# Fitting an antibody Fv to a YerC/YecD helical surface

A tryptophan on a helix, just ahead of an arginine-flanked turn, marks this site on the TrpR-like protein YerC/YecD from the Microgenomates group. All structures and binding changes here come from computer prediction, with nothing measured at the bench.

Target: MRTSDRKLNPSLKKQVRKTFAQAIADLRDVDEAEKFLSDFFTASEYEVYTKRLAISYWLKRGRSYHNIRENIKVSSATIASVQEMMKKDGFKLIIKKIEAEEWASQWSEKIKKFIK

Starting Fv: VH: QVHLEESGGGLVKPGGSLRLSCVASGFPFSSSELSWIRQAPGKGLEWLSYIFGFFPYVSNADSMKGRFTISRDNARSSLYLQVHSLRVEDTAVYYCARHIYSPGDSSEAIYHWGQGTLVTVSS VL: QSALTQPPSASGTPGQRVTISCSGSSSNVDFDNLHWYQQLPGTAPKLLIYSNSERPSGVPDRFSGSRSGTSASLAISGLRSEDEADYYCAAIEANNDATVFGTGTKVTVL

The two are predicted to dock like this:
Amino acid sequence: MRTSDRKLNPSLKKQVRKTFAQAIADLRDVDEAEKFLSDFFTASEYEVYTKRLAISYWLKRGRSYHNIRENIKVSSATIASVQEMMKKDGFKLIIKKIEAEEWASQWSEKIKKFIK
Amino acid sequence: QVHLEESGGGLVKPGGSLRLSCVASGFPFSSSELSWIRQAPGKGLEWLSYIFGFFPYVSNADSMKGRFTISRDNARSSLYLQVHSLRVEDTAVYYCARHIYSPGDSSEAIYHWGQGTLVTVSS
Amino acid sequence: QSALTQPPSASGTPGQRVTISCSGSSSNVDFDNLHWYQQLPGTAPKLLIYSNSERPSGVPDRFSGSRSGTSASLAISGLRSEDEADYYCAAIEANNDATVFGTGTKVTVL
């Protein structure tokens, strides 16, 4: 196991990570993204990531650890870990995008009525 | 135009059960945040339960523990409150309510209320 | 007992100013996001003030809200007969994510 800890070549590691980010950025819509996420990640990985996102949203809404645990089966240690991760810029970015989508969804029914 | 219409109230004996319904229109139901709130005759407002739509999440008042269950059916634009083991003190008008969350100022006040459905618990 | 206490009643004559207090008995109540609801006789409540002092569209500027510590206040200036109603403050109690309504104040126009 320790012999498998050998790091990737620094240049290759940087290139592979950039290629992965580019592949994600090139996904065209929700359907294509959902197919990628559900097939590329293991079921366990996908569950961890979707739970992390939900926990972060509820924490942003000021919800208690108690009610978060009642709504999703995670430990208080997991919730605390997500709370620390939310301080990072990349995490704040995705939360802001989700909040913008939430706000837009509140208006889409009204706009559709007025146009049609 | 936002509309919330409760139904399923009526006269029931102590120990009985009811299912209250709230049919909604005029807003994006599936992403909306909704509550049940009740008011006993001549008394104040009591919040019972709250459900998120965007990331499903439920919060319940302690008074509801084990007796009331909130749920939603997005395909029917409907909110439900299943009530069990009813008591005389559960006699109230039950309101369906819609919260609006504004990320910009973090407000989540109740902007829309239904007209209520009366539940009477009596022998 | 509610964590938010209001006087049971308040009264005034047309044109006067009436104030309604809302006091917290628990440090867990979020007084940074306190709301006021008006309930006219025989009707459902409606939103009057949100986030302590903000008026939603359609609410006259004679309704105003303020907060100091764990005490909030609703003021009705230029009192009118149509203001005769029950008034409730509301906020979230952090430990349970529960909305708490105040005990309610009946405003009578004399």

Binder residues carry VH or VL, and unlabelled residues are the target's. Numbering is sequential along each chain. The starting Fv is the first lead.

## Candidate 1

If VH E33→D + VH Y57→L are made, predicted binding improves. The shorter acid keeps the salt bridge to R61, though it sits near the like-charged E102. In CDR-H2, leucine retains tyrosine's contacts with W58, R63, I68 and N71 but gives up N67, which now hydrogen-bonds to the VH V58 backbone. The smaller side chain may let the loop settle, although neither mutation is tested alone. This becomes the current lead.

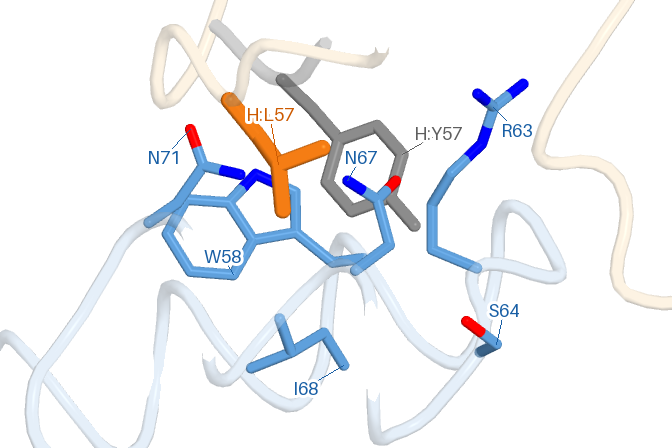
VH Y57→L beside W58, R63, N67, I68 and N71, with the old side chain gray, the new one orange and target residues blue. Throughout, dashed lines are the polar contacts of just the one model drawn; a bond that most other predictions lack is treated as absent in the text.

## Candidate 2

The VH F54→L + VH P103→G mutant should bind about as avidly as the current lead. Leucine keeps Y57 but loses I98, E101 and E102, while glycine leaves W103 and only grazes E99. A new salt bridge from VH E108 to R63 may compensate. Neither mutation is kept.

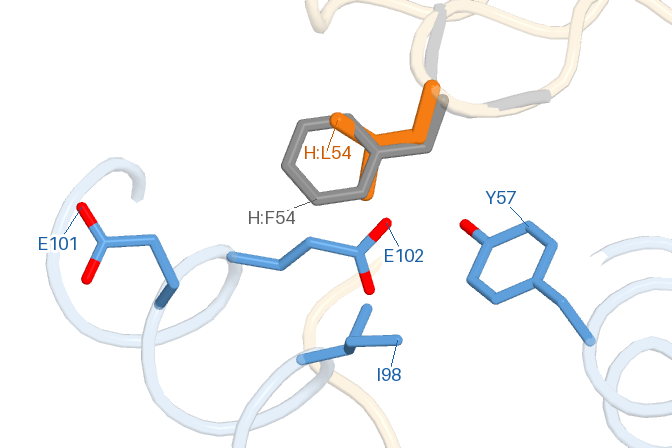
VH F54→L with Y57, I98, E101 and E102.

## Candidate 3

With VH P28→N + VL I92→Q, recognition of the target is expected to improve. Proline rested against S105, whereas asparagine merely brushes S105 and E109. VL 92 has no lasting contact either way. VH S59 gains hydrogen bonds to R63 and N67, so the benefit may be indirect. Both mutations join the current lead.

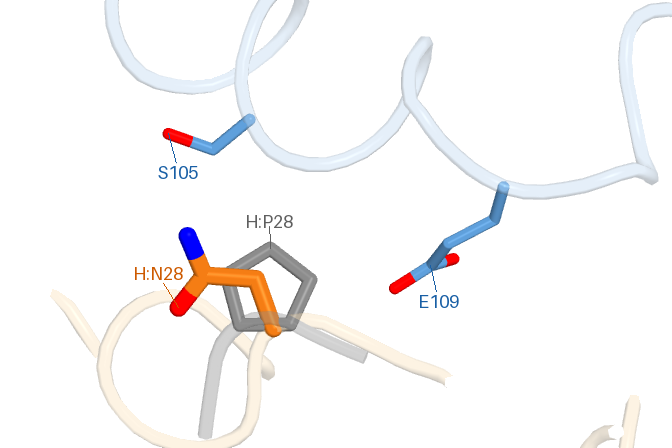
VH P28→N with S105 and E109.

## Candidate 4

In the event of VH Y101→M + VL S57→H + VL D97→H, predicted affinity decreases. Methionine still lies against R61, and VL 57 stays off the target. In CDR-L3, histidine trades aspartate's S64 hydrogen bonds and N67 contact for contacts along R61 to R63. CDR-H3 also slips, with VH S102 leaving W103 and VH P103 leaving E99. Either loop could be responsible, and the lead stands.

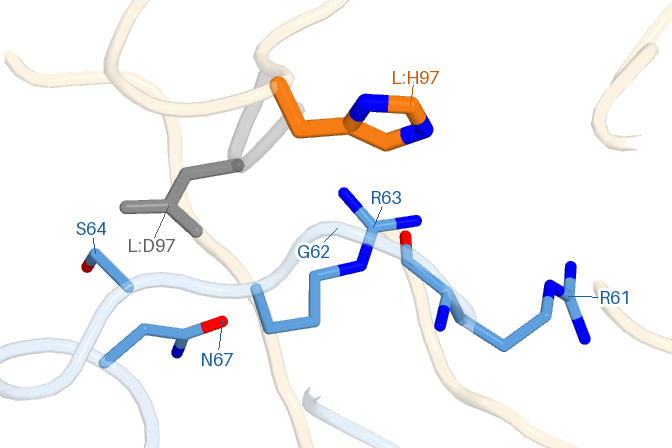
VL D97→H with R61, G62, R63, S64 and N67.

## Candidate 5

According to the prediction, VH L57→F + VH S106→G makes the binder no better or worse at holding the target. The ring adds R63 and N67 to leucine's contacts, but the VH V58 backbone loses its bond to N67, perhaps cancelling the gain. VH 106 has no stable contact as either residue. The lead is unchanged.

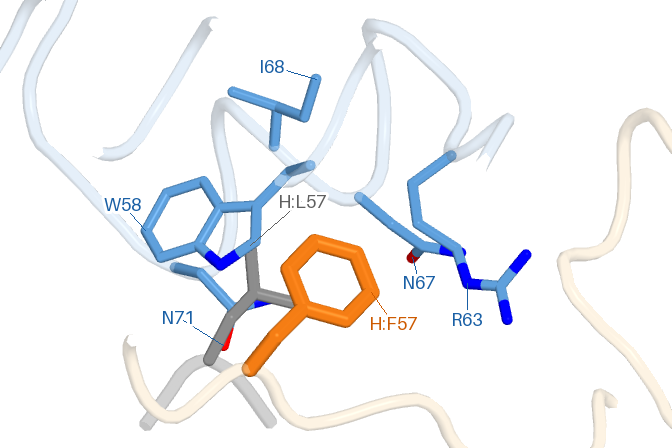
VH L57→F with W58, R63, N67, I68 and N71.

## Candidate 6

Judged against the current lead, the VH F27→R + VH P103→V variant has a looser modelled hold. VH 27 hardly reaches the target before or after. Valine keeps E99 but loses W103, as does neighboring VH S102. Since glycine was tolerated at VH 103, proline itself seems dispensable, and valine's branching or the new arginine may be the problem. The pair is dropped.

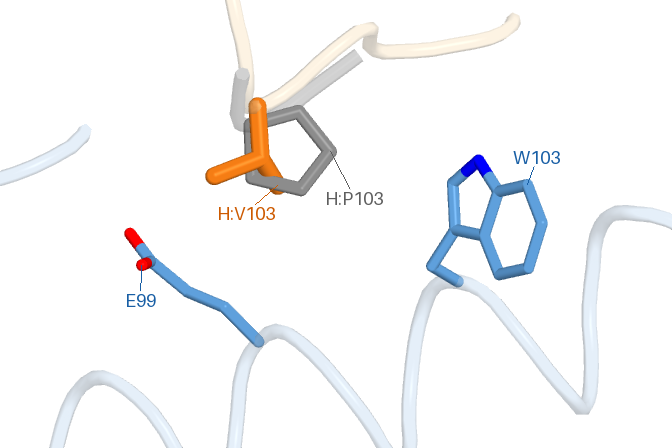
VH P103→V with E99 and W103.

## Candidate 7

If VH F27→Y + VH Y101→R are made, binding is predicted to suffer. VH 27 still only skims E109. Arginine forms salt bridges with E99 and E102, but puts a positive charge beside R61, where tyrosine offered a neutral ring. The VH S102–W103 and VH P103–E99 contacts disappear too. Repulsion and a shifted loop plausibly outweigh the new bridges, so the lead stays.

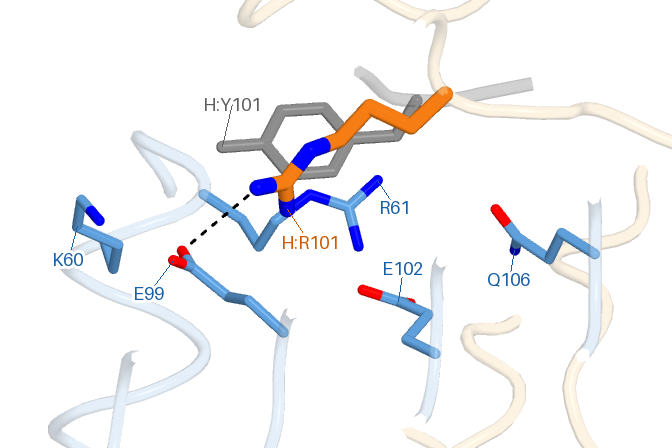
VH Y101→R with K60, R61, E99, E102 and Q106.

## Candidate 8

The VH Y101→F + VL R55→K mutant should bind much as the current lead does. Phenylalanine lies against R61 just as tyrosine did, and VL 55 remains clear of the interface. Aromatic faces suit arginine's flat guanidinium group, so the ring probably matters more than the hydroxyl. Neither mutation carries forward.

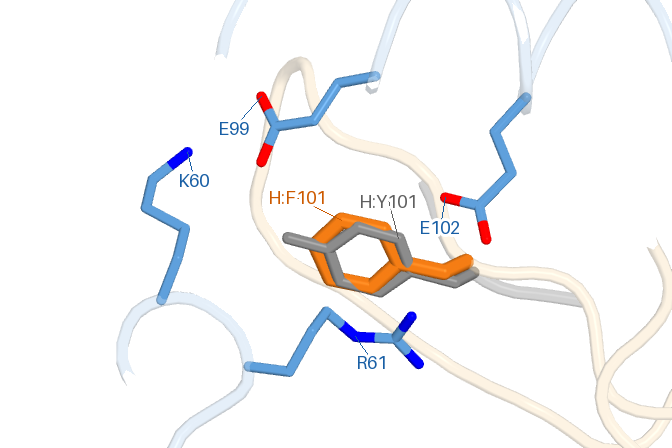
VH Y101→F with K60, R61, E99 and E102.

## Candidate 9

Should VH G26→N + VL N95→H be made, predicted recognition continues essentially unaltered. Both positions stay at the rim, VH 26 grazing E109 and VL 95 grazing G62, R63 and S64. Such light contact probably leaves little to gain or lose. The lead remains.

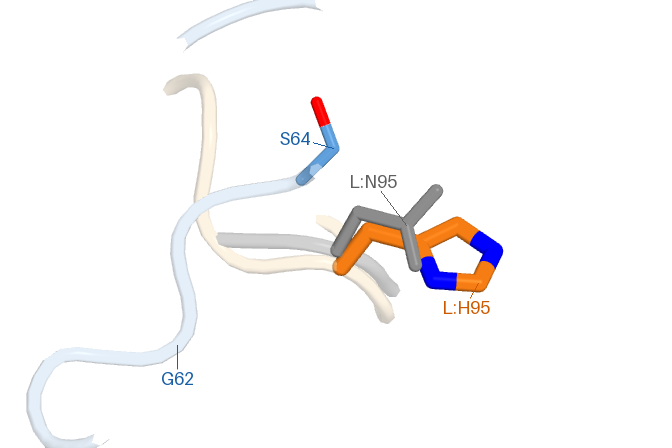
VL N95→H with G62 and S64.

## Candidate 10

With VL Y50→K + VL D97→G, affinity is expected to stay put. Framework position VL 50 makes no regular contact. Glycine gives up S64 and N67, but keeps the backbone bond to R63 and adds one to G62. Main-chain bonding can apparently stand in for the aspartate, perhaps helped by new bonds from VH S31 and VH R98 around Q106. The pair is not adopted.

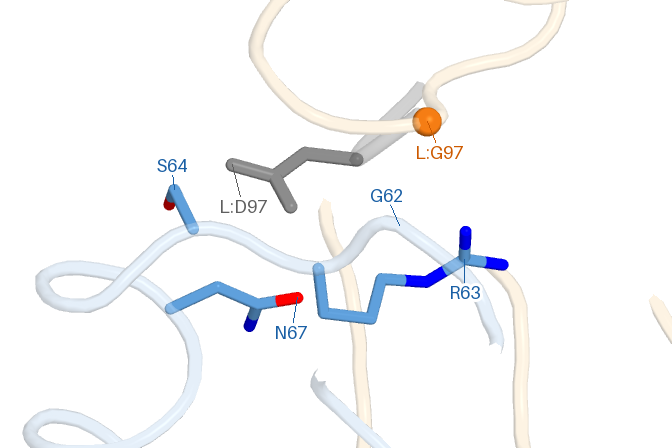
VL D97→G with G62, R63, S64 and N67.

## Candidate 11

According to the prediction, VH Y50→V + VH F54→L + VH S102→Y makes the binder better at holding the target. Valine surrenders a hydrogen bond to R61, and leucine keeps E102 while losing I98 and E101. Tyrosine replaces serine against W103, offering the indole a broader surface. Meanwhile VH L57 picks up R63 and N67, and VH I100 meets Q106, although VH S59 loses its hydrogen bonds.

Closer packing may explain the gain, but no mutation can claim it alone, and VH F54→L also appeared in a neutral candidate. All three enter the current lead.

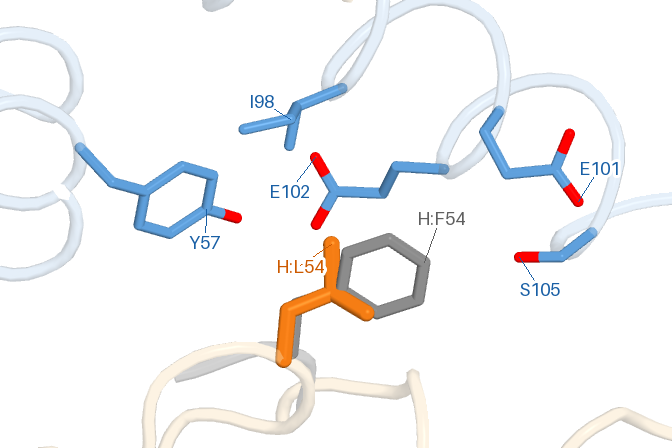
VH F54→L with Y57, I98, E101, E102 and S105.

## Candidate 12

Against the current lead, the VH S59→T + VH Y102→V + VL D97→F variant has a far looser predicted hold. Threonine gains hydrogen bonds to R63 and N67, and valine still touches W103, with a smaller side chain. Phenylalanine abandons S64 and N67 to lean on R63. Like histidine earlier, it may be too bulky for this turn, though losing the VH 102 ring could also count. The lead is retained.

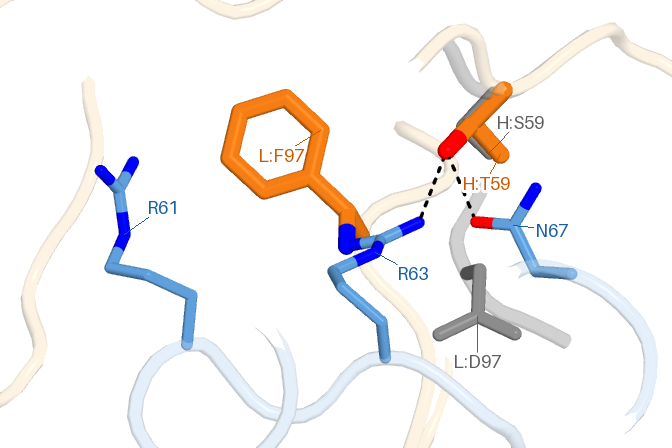
VL D97→F and VH S59→T with R61, R63 and N67, the old binder overlaid on the new pose.

## Candidate 13

If VH L57→M + VH Y101→Q are made, modelled binding is compromised. Methionine keeps leucine's partners except I68. Glutamine hydrogen-bonds to R61 and touches E102, but loses tyrosine's contact and hydrogen bond with E99. Every non-aromatic replacement at VH 101 has come with weaker predicted binding, though always alongside other mutations. Neither change is kept.

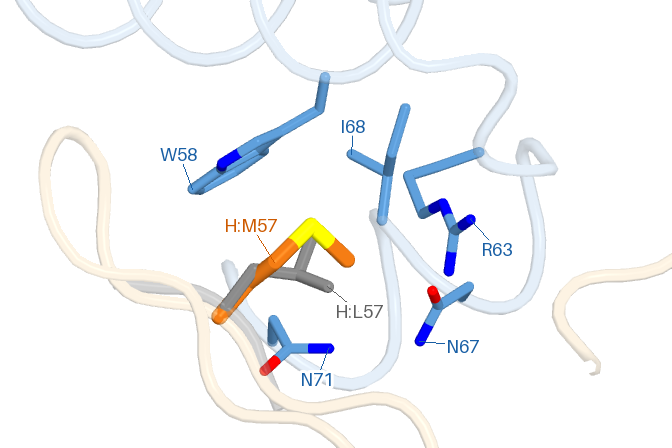
VH L57→M with W58, R63, N67, I68 and N71.

## Candidate 14

The VH D33→E + VH L57→Y + VL Q92→W mutant should bind less avidly than the current lead. Glutamate now bridges R63 as well as R61, and tryptophan presses against R63, which glutamine only brushed. However, tyrosine misses I68, and the backbone bonds from VH F55 to W58 and VH V58 to N67 vanish. Extra contact with R63 apparently cannot offset a less well seated CDR-H2. The lead holds.

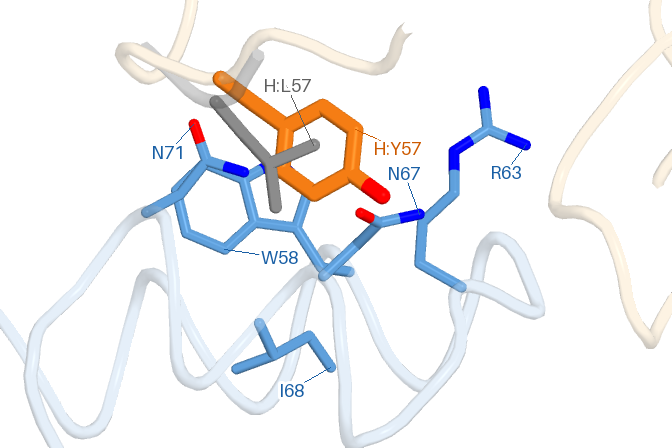
VH L57→Y with W58, R63, N67, I68 and N71.

## What this target wants

Candidate 11 is the best overall, with a confidently modelled interface and far better predicted binding than the start. It carries VH P28→N + VH E33→D + VH Y50→V + VH F54→L + VH Y57→L + VH S102→Y + VL I92→Q.

Final Fv: VH: QVHLEESGGGLVKPGGSLRLSCVASGFNFSSSDLSWIRQAPGKGLEWLSVIFGLFPLVSNADSMKGRFTISRDNARSSLYLQVHSLRVEDTAVYYCARHIYYPGDSSEAIYHWGQGTLVTVSS VL: QSALTQPPSASGTPGQRVTISCSGSSSNVDFDNLHWYQQLPGTAPKLLIYSNSERPSGVPDRFSGSRSGTSASLAISGLRSEDEADYYCAAQEANNDATVFGTGTKVTVL

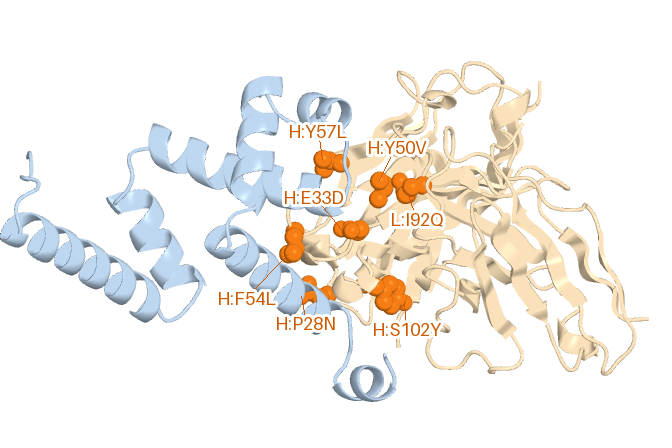
The final complex, with the target pale blue, the binder pale orange and side chains that differ from the start as orange spheres.

The predictions favor a hydrophobic CDR-H2 around W58: aromatics at VH 52 and VH 55, both present throughout, and leucine or phenylalanine at VH 57 reaching I68. They also favor backbone hydrogen bonds from this loop to W58, N67 and N71.

For R61, they favor acids at VH 33 and VH 108 and a neutral ring at VH 101. Contact with W103 looks valuable, and the best design supplies it through VH Y102 and VH P103. The S64 turn appears to suit aspartate or glycine at VL 97.

Since mutations always came in groups, the cautions are inferences: avoid bulky rings at VL 97, non-aromatic or positive side chains at VH 101, and extra R63 contacts that cost CDR-H2 its backbone bonds.